Student: The target is the putative galactose-6-phosphate isomerase subunit LacA from Selenomonadales.

Target sequence: MKVALAANDAGAELKESIQEYLTGKGYEIEDFSHEDIFTATENVVEAIQKQGITRGIVIDDYGVAPFMIAAKHHGIVCAPTYEDYTSSMTRRHNSTQIITLGAKVTAEDLSCRLAENFVKTEYDGGRHQIRIDMLNREL

Starting binder: GVNLREFARELLNVFKNDPEMQRIIAFFFELMRDEQREHGDSEEILEEVAIEVLRTLYKAAGLSEEDARRLAEKFGLDPDEIF

Backbone model:
Amino acid sequence: MKVALAANDAGAELKESIQEYLTGKGYEIEDFSHEDIFTATENVVEAIQKQGITRGIVIDDYGVAPFMIAAKHHGIVCAPTYEDYTSSMTRRHNSTQIITLGAKVTAEDLSCRLAENFVKTEYDGGRHQIRIDMLNREL
Amino acid sequence: GVNLREFARELLNVFKNDPEMQRIIAFFFELMRDEQREHGDSEEILEEVAIEVLRTLYKAAGLSEEDARRLAEKFGLDPDEIF
């Protein structure tokens, strides 16, 4: 299975670690990195929409920009991933096409585990469901 | 410092007629709250993230310059870092 992987300069070191980890697990990586995170993210979105790739991982400093950029594309399901329970929620619907990671937010070992759990989950093409009521519990 | 709950609430109000953006914003800030609770992110990191949110929403999600400036001023953020 081929995985689209991209980072800007801030995410480059973490991307290298994830690439090494996933290739060691037998995944084929295609690198769409670019210094401009908007371009890097758009490259991954295009890979999913037009090149038959079903999984993408985009990395920068906080994971914010690539998440919001990708999430605005109609038909693209993207989730920022920080913890196992977040990955489990995404896998529950088995629909997420892109995850984002923040090199300043998530440790290398956890990032590699999240990436592996993401790419080994079978893709079904549905939409990720985001729960607004979670925020209301805190307000 | 940036109050994440109040910041998220303001963004949800700006995007009140965009259910997809409300879902994206709510999901993101729930994750940021859990991260802050577990790791105690510094005030500086939270401010950098808030600026990144405003910049991204302005460039990619239809946040107006007027709303971006208003939110930056309300939360003590430098609006020059957004545009």
């Amino acid at each position: 299975m081929k995985v689209a992987l991209a980072a800007n300069d801030a995410g480059a070191e973490l991307k290298e670690s994830i690439q090494e980890y996933l290739t060691g697990k037998g995944y084929e990586i295609e690198d769409f990195s670019h210094e401009d995170i908007f371009t890097a993210t758009e490259n991954v979105v295009e890979a999913i929409q037009k090149q038959g790739i079903t999984r993408g991982i985009v990395i920068d400093d906080y994971g914010v920009a690539p998440f919001m950029i990708a999430a605005k594309h109609h038909g693209i399901v993207c989730a920022p991933t920080y913890e196992d329970y977040t990955s489990s929620m995404t896998r529950r619907h088995n629909s997420t096409q892109i995850i984002t990671l923040g090199a300043k937010v998530t440790a290398e070992d956890l990032s590699c585990r999240l990436a592996e759990n993401f790419v080994k989950t079978e893709y079904d093409g549905g939409r990720h469901q985001i729960r607004i009521d979670m925020l209301n519990r805190e307000l | 410092g940036v109050n994440l709950r109040e910041f998220a609430r303001e963004l949800l109000n700006v995007f009140k007629n965009d259910p997809e953006m409300q879902r994206i914003i709510a999901f993101f800030f729930e994750l940021m709250r859990d991260e802050q609770r577990e790791h105690g992110d510094s005030e500086e990191i939270l401010e950098e993230v808030a600026i990144e949110v405003l910049r991204t929403l302005y460039k990619a999600a239809g946040l107006s310059e007027e709303d971006a400036r208003r939110l930056a001023e309300k939360f003590g953020l430098d609006p020059d870092e957004i545009f």

All structures and binding outcomes here are computed predictions, not laboratory measurements.

What does the first step, L31H, do?

Tutor: It is predicted to improve binding, and the variant becomes the parent sequence for further replacements. The starting binder cannot be placed reliably on the target. Now His31, in helix 2, hydrogen-bonds to target Tyr85 and lies against it and Met89. A polar ring may suit this spot, since leucine's side chain cannot hydrogen-bond.

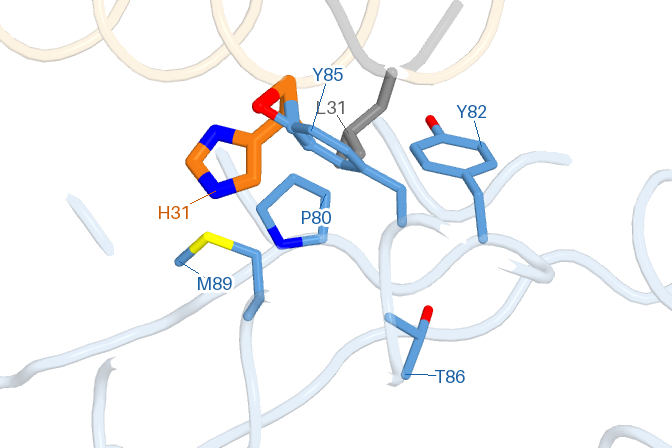
L31H, with the old side chain gray, the new one orange, and target residues including Tyr85 and Met89 blue. Here and below, any dashes link polar atoms that lie close in one sampled model; a bond that most other predictions lack is treated as absent in the text.

Student: What about E52D, in helix 3?

Tutor: Predicted affinity is essentially unchanged, so Glu52 stays. Both acids sit near the target's negatively charged Asp60 and Asp61. The shorter aspartate keeps contact with target Val64 and loses Tyr62, apparently at little cost.

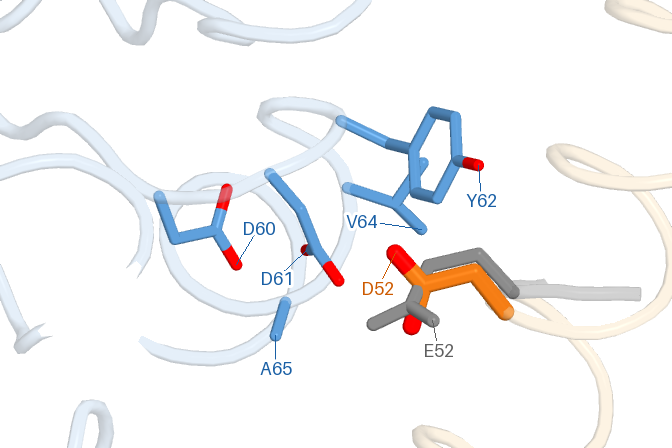
E52D beside target Asp60, Asp61, Tyr62 and Val64.

Student: And I24V, in helix 2?

Tutor: This replacement is predicted to impair binding and is dropped. Ile24 rests against target Phe67, Ala71 and Lys72, whereas valine meets Met68 and Ala71 as the binder shifts. Isoleucine's extra carbon probably helps fill this site.

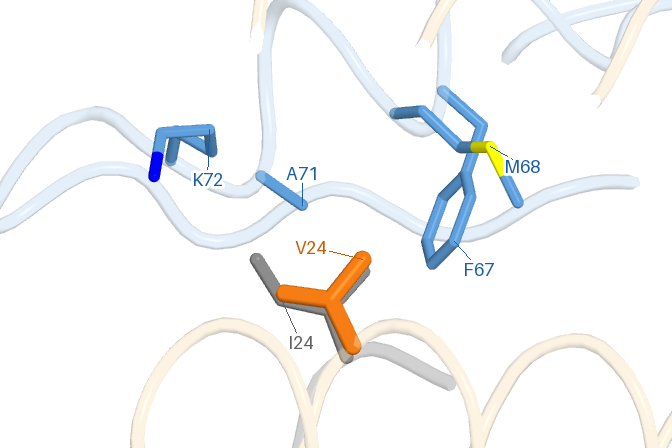
I24V among target Phe67, Met68, Ala71 and Lys72.

Student: How does V49I fare?

Tutor: Predicted affinity increases, and Ile49 joins the parent sequence. In helix 3, valine only grazes target Tyr62 and Val64, while isoleucine reaches Tyr82. The larger hydrophobic side chain plausibly closes a gap.

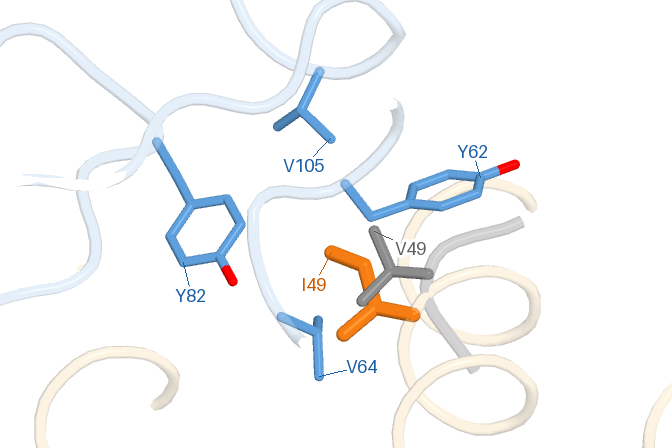
V49I with target Tyr62, Val64, Tyr82 and Val105.

Student: What happens with R23L, in helix 2?

Tutor: It is predicted to diminish binding, so Arg23 remains. Arginine has no lasting target partner, and leucine finds target Ile132. But the binder moves: although its Ile49 gains target Tyr62, its Phe28 and His39 lose target Tyr82 and Glu83, respectively. A new hydrophobic contact may come at the expense of the wider fit.

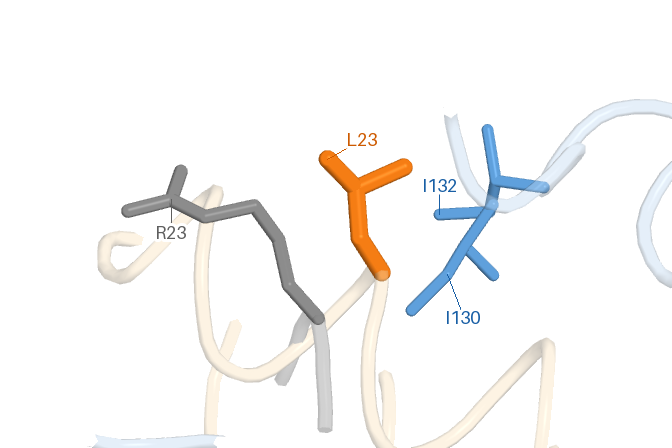
R23L near target Ile130 and Ile132.

Student: And the loop replacement D41N?

Tutor: Predicted affinity decreases, and Asp41 is retained. Asparagine removes a negative charge near target Glu83, which looks helpful, but makes no stable contact itself. Binder His31 gains target Tyr85, while binder Ile49 and Glu52 lose target Tyr82 and Tyr62. Those losses may outweigh any relief from repulsion.

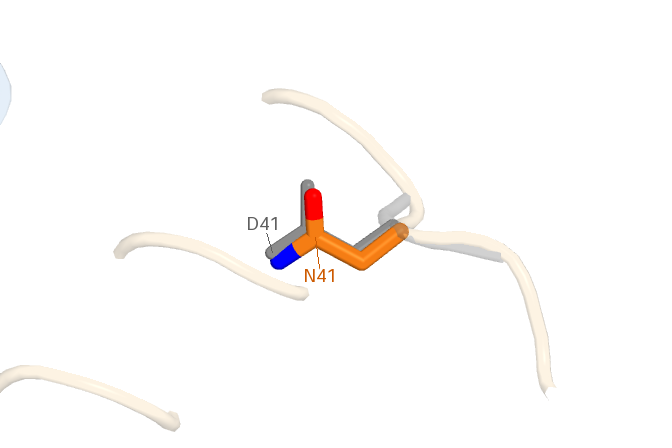
D41N, with the old binder laid onto the new pose and no target residue close enough to draw.

Student: What does H31L do?

Tutor: Restoring leucine is predicted to impair binding, so His31 stays. In the current parent sequence, histidine touches target Pro80 and Arg92; leucine keeps only Pro80. Binder Ile49 and Glu52 again lose their target tyrosines. Histidine is thus favored even without the Tyr85 hydrogen bond, suggesting that its shape or polarity also matters.

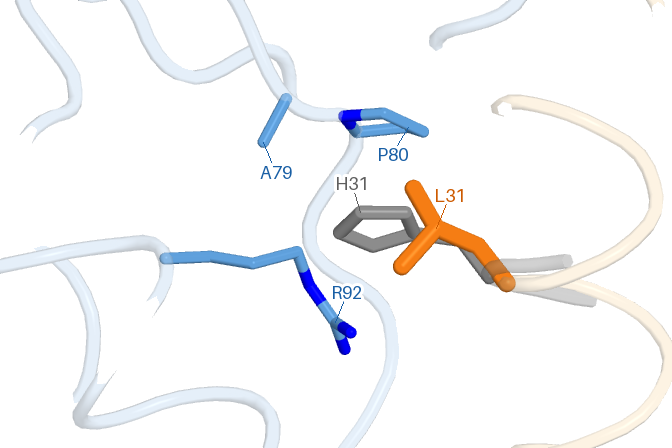
H31L beside target Ala79, Pro80 and Arg92.

Student: How about E35A, in helix 2?

Tutor: This step is predicted to boost binding and is carried forward. Glu35 hydrogen-bonds to the backbone of target Glu83, but also brings two negative charges together. Alanine instead nestles against target Tyr82, and shedding the repulsion may be worth more than the bond. Meanwhile, binder Ile49 trades target Tyr82 for Val105, and binder Phe28 loses target Met68.

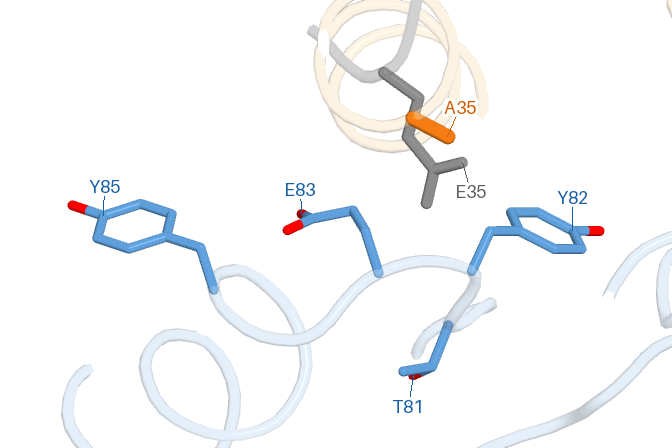
E35A with target Tyr82, Glu83 and Tyr85.

Student: And R5V, in helix 1?

Tutor: Predicted binding holds about level, leaving the parent sequence as it is. Neither side chain engages the target consistently, which may explain the indifference.

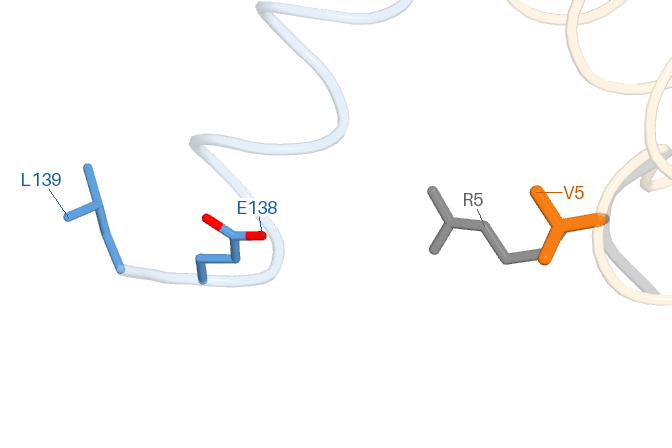
R5V with target Glu138 and Leu139.

Student: What about F29M together with T56K?

Tutor: Predicted affinity decreases sharply, and both are discarded. The binder no longer has a dependable placement. In the parent sequence, Phe29 in helix 2 has no regular target contact, while Thr56 in helix 3 sits against target Ala65 and Met68. A long, charged lysine could fit poorly on that nonpolar patch, but this step cannot separate the two replacements.

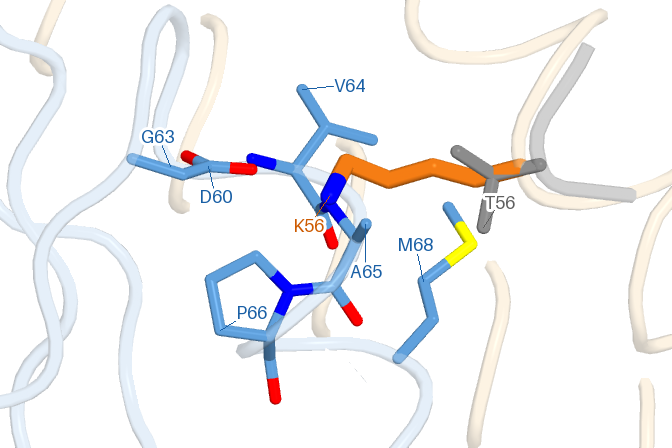
T56K, with the variant laid onto the earlier design's pose, near target Ala65 and Met68.

Student: And A26T with E48A?

Tutor: The pair is predicted to diminish binding and is not kept. In helix 2, Ala26 brushes target Asn136, whereas threonine meets Leu139. In helix 3, Ala48 still touches target Tyr62 but lacks glutamate's hydrogen bond to it. That loss may contribute, though other contacts also rearrange, including binder Leu57 parting from target Met68.

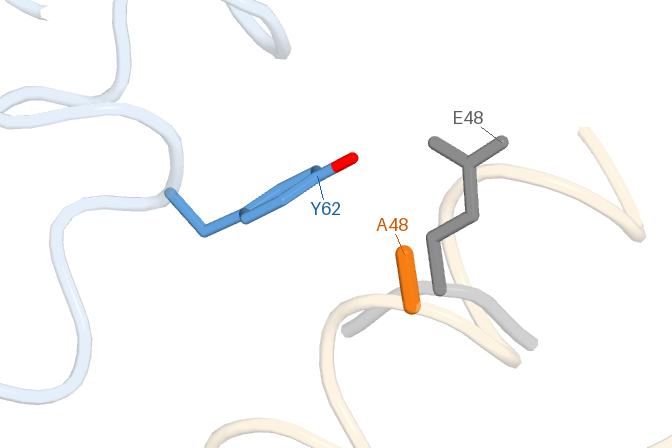
E48A beside target Tyr62.

Student: What comes of R9I with E48L?

Tutor: They are predicted to impair binding severely, so neither is adopted. Position 9, in helix 1, has no persistent target contact either way. Leu48 lies against target Tyr62 without hydrogen-bonding. Both steps that remove Glu48 point toward that bond's value, but neither isolates it, and the contacts do not explain why this loss is larger.

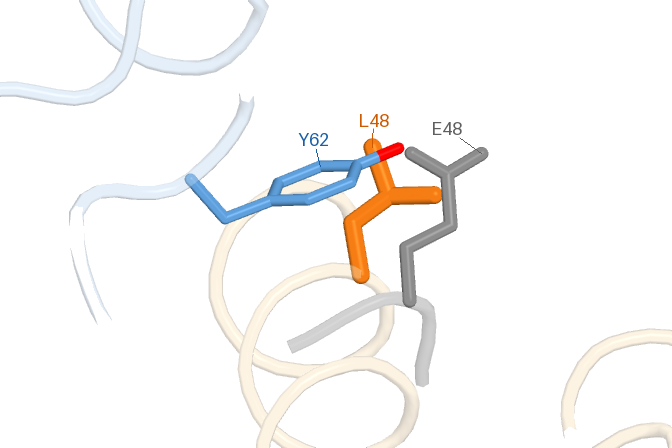
E48L beside target Tyr62.

Student: How does A60V fare, in helix 3?

Tutor: It is predicted to improve binding and enters the parent sequence. Alanine has no firm target contact, while valine just reaches target Ile69 and Lys72. The added nonpolar surface may help, but such light contact is an incomplete explanation, especially as binder Glu20 loses its salt bridge to target Lys72.

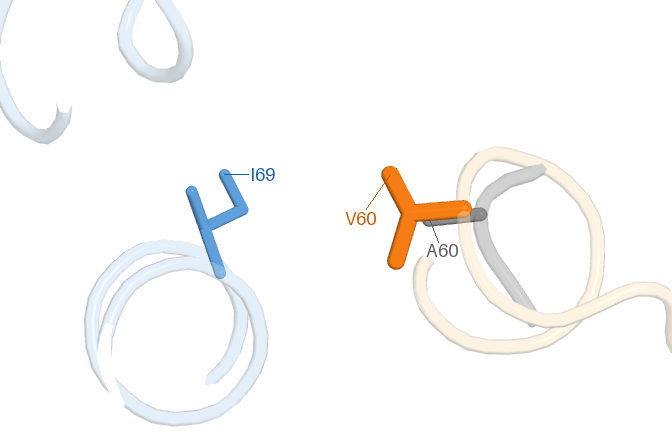
A60V near target Ile69.

Student: What about I24F?

Tutor: Predicted affinity decreases steeply, and Ile24 stays. Isoleucine fits against target Phe67, Ala71 and Lys72, but with phenylalanine the binder's placement becomes uncertain. Since valine is also disfavored, the site seems selective for size and shape as well as hydrophobicity.

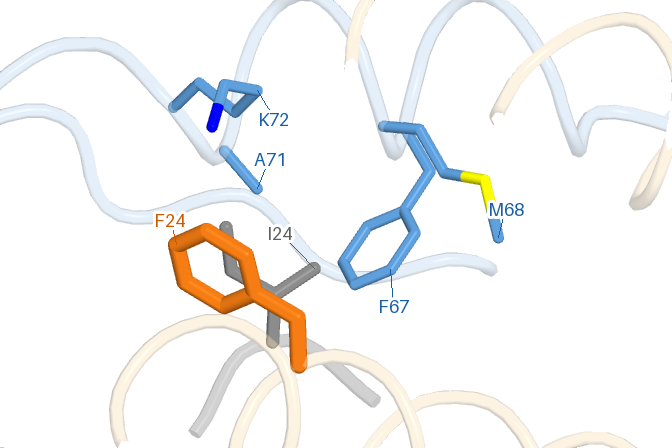
I24F among target Phe67, Met68, Ala71 and Lys72.

Student: And I49Q?

Tutor: This replacement is predicted to diminish binding greatly and is set aside. Ile49 contacts target Val105, whereas glutamine lies against Tyr62. The binder repositions, and new contacts, including a hydrogen bond from its His31 to the backbone of target Pro80, do not compensate. A polar amide probably suits these largely hydrophobic surroundings poorly.

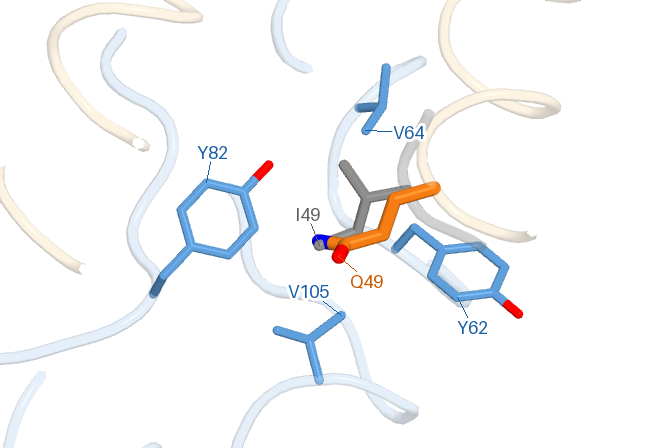
I49Q with target Tyr62, Val64, Tyr82 and Val105.

Student: What do E20K and D34R do together?

Tutor: Predicted affinity increases, and both helix 2 replacements are kept. Glu20 only skims target Lys72, while Lys20 lies along it and hydrogen-bonds to its backbone. Asp34 puts a negative charge near target Glu83, while the positive Arg34 contacts Glu83 and Tyr85. Binder Glu38 also gains target Glu83, and the backbone of binder Val60 hydrogen-bonds to target Lys72. Either replacement, or both, could account for the gain.

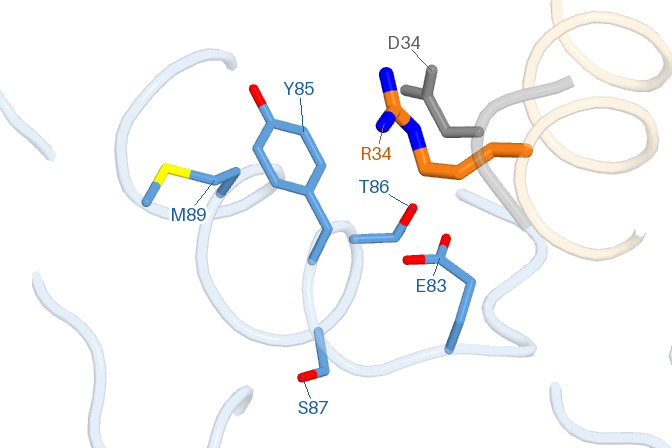
D34R near target Glu83, Tyr85 and Thr86.

Student: How about F28V, in helix 2?

Tutor: It is predicted to impair binding substantially, so Phe28 remains. The ring spans target Val64, Phe67, Met68 and Pro80, and valine misses Pro80. The binder shifts and gains some contacts, but its Ile24, His31 and Met32 lose target Lys72, Thr86 and Tyr82, respectively. The large ring likely helps seat the whole helix.

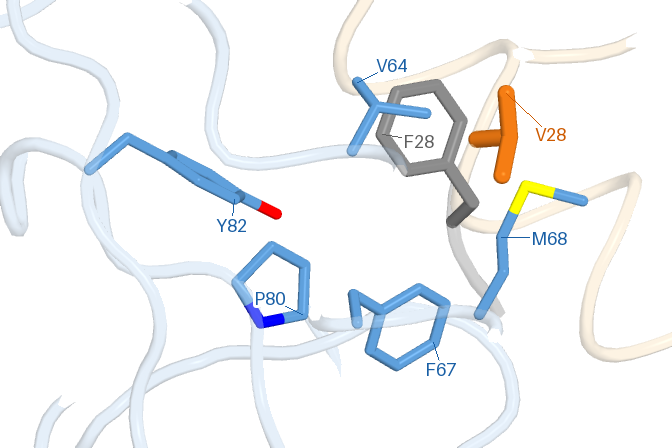
F28V among target Val64, Phe67, Met68 and Pro80.

Student: Which design comes out best overall?

Tutor: The one carrying L31H, V49I, E35A, A60V, E20K and D34R. Its predicted binding is far better than the starting binder's, and its interface is modelled with confidence.

Final binder: GVNLREFARELLNVFKNDPKMQRIIAFFFEHMRRAQREHGDSEEILEEIAIEVLRTLYKVAGLSEEDARRLAEKFGLDPDEIF

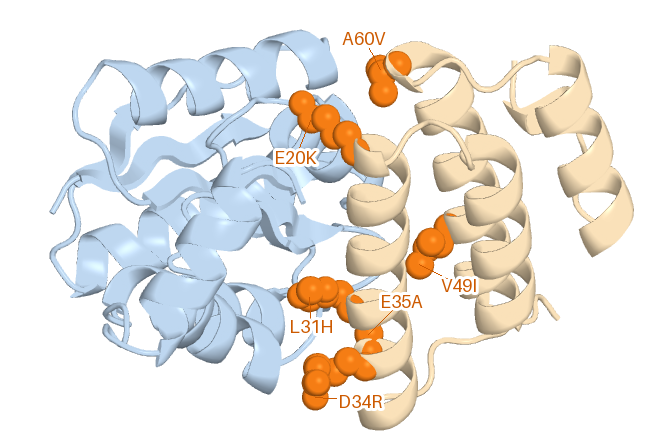
The final complex, with the target pale blue, the binder pale orange, and side chains that differ from the start as orange spheres.

Student: So what does this target want from a binder?

Tutor: The predictions favor two helices covering the target's hydrophobic patch around Val64, Phe67, Met68 and Pro80. Binder helix 2 supplies a closely fitting Ile24 and a large aromatic Phe28, alongside the untested Phe27. Helix 3 supplies hydrophobic Ile49 against target Tyr62 and Val105. Binder Val53, Thr56 and Leu57 complete that surface, though none is tested alone.

Around the edge, the predictions favor histidine at binder position 31, a small, neutral alanine at 35 and valine at 60. They also favor positive side chains at 20 and 34, judged as a pair, and keeping Arg23, Asp41 and probably Glu48, with its hydrogen bond to target Tyr62.

They argue against shrinking or enlarging Ile24, shrinking Phe28, making position 49 polar and, less certainly, putting lysine at 56. Acids near target Glu83 need individual judgment: predicted affinity increases when binder Glu35 becomes alanine, yet decreases when Asp41 becomes asparagine.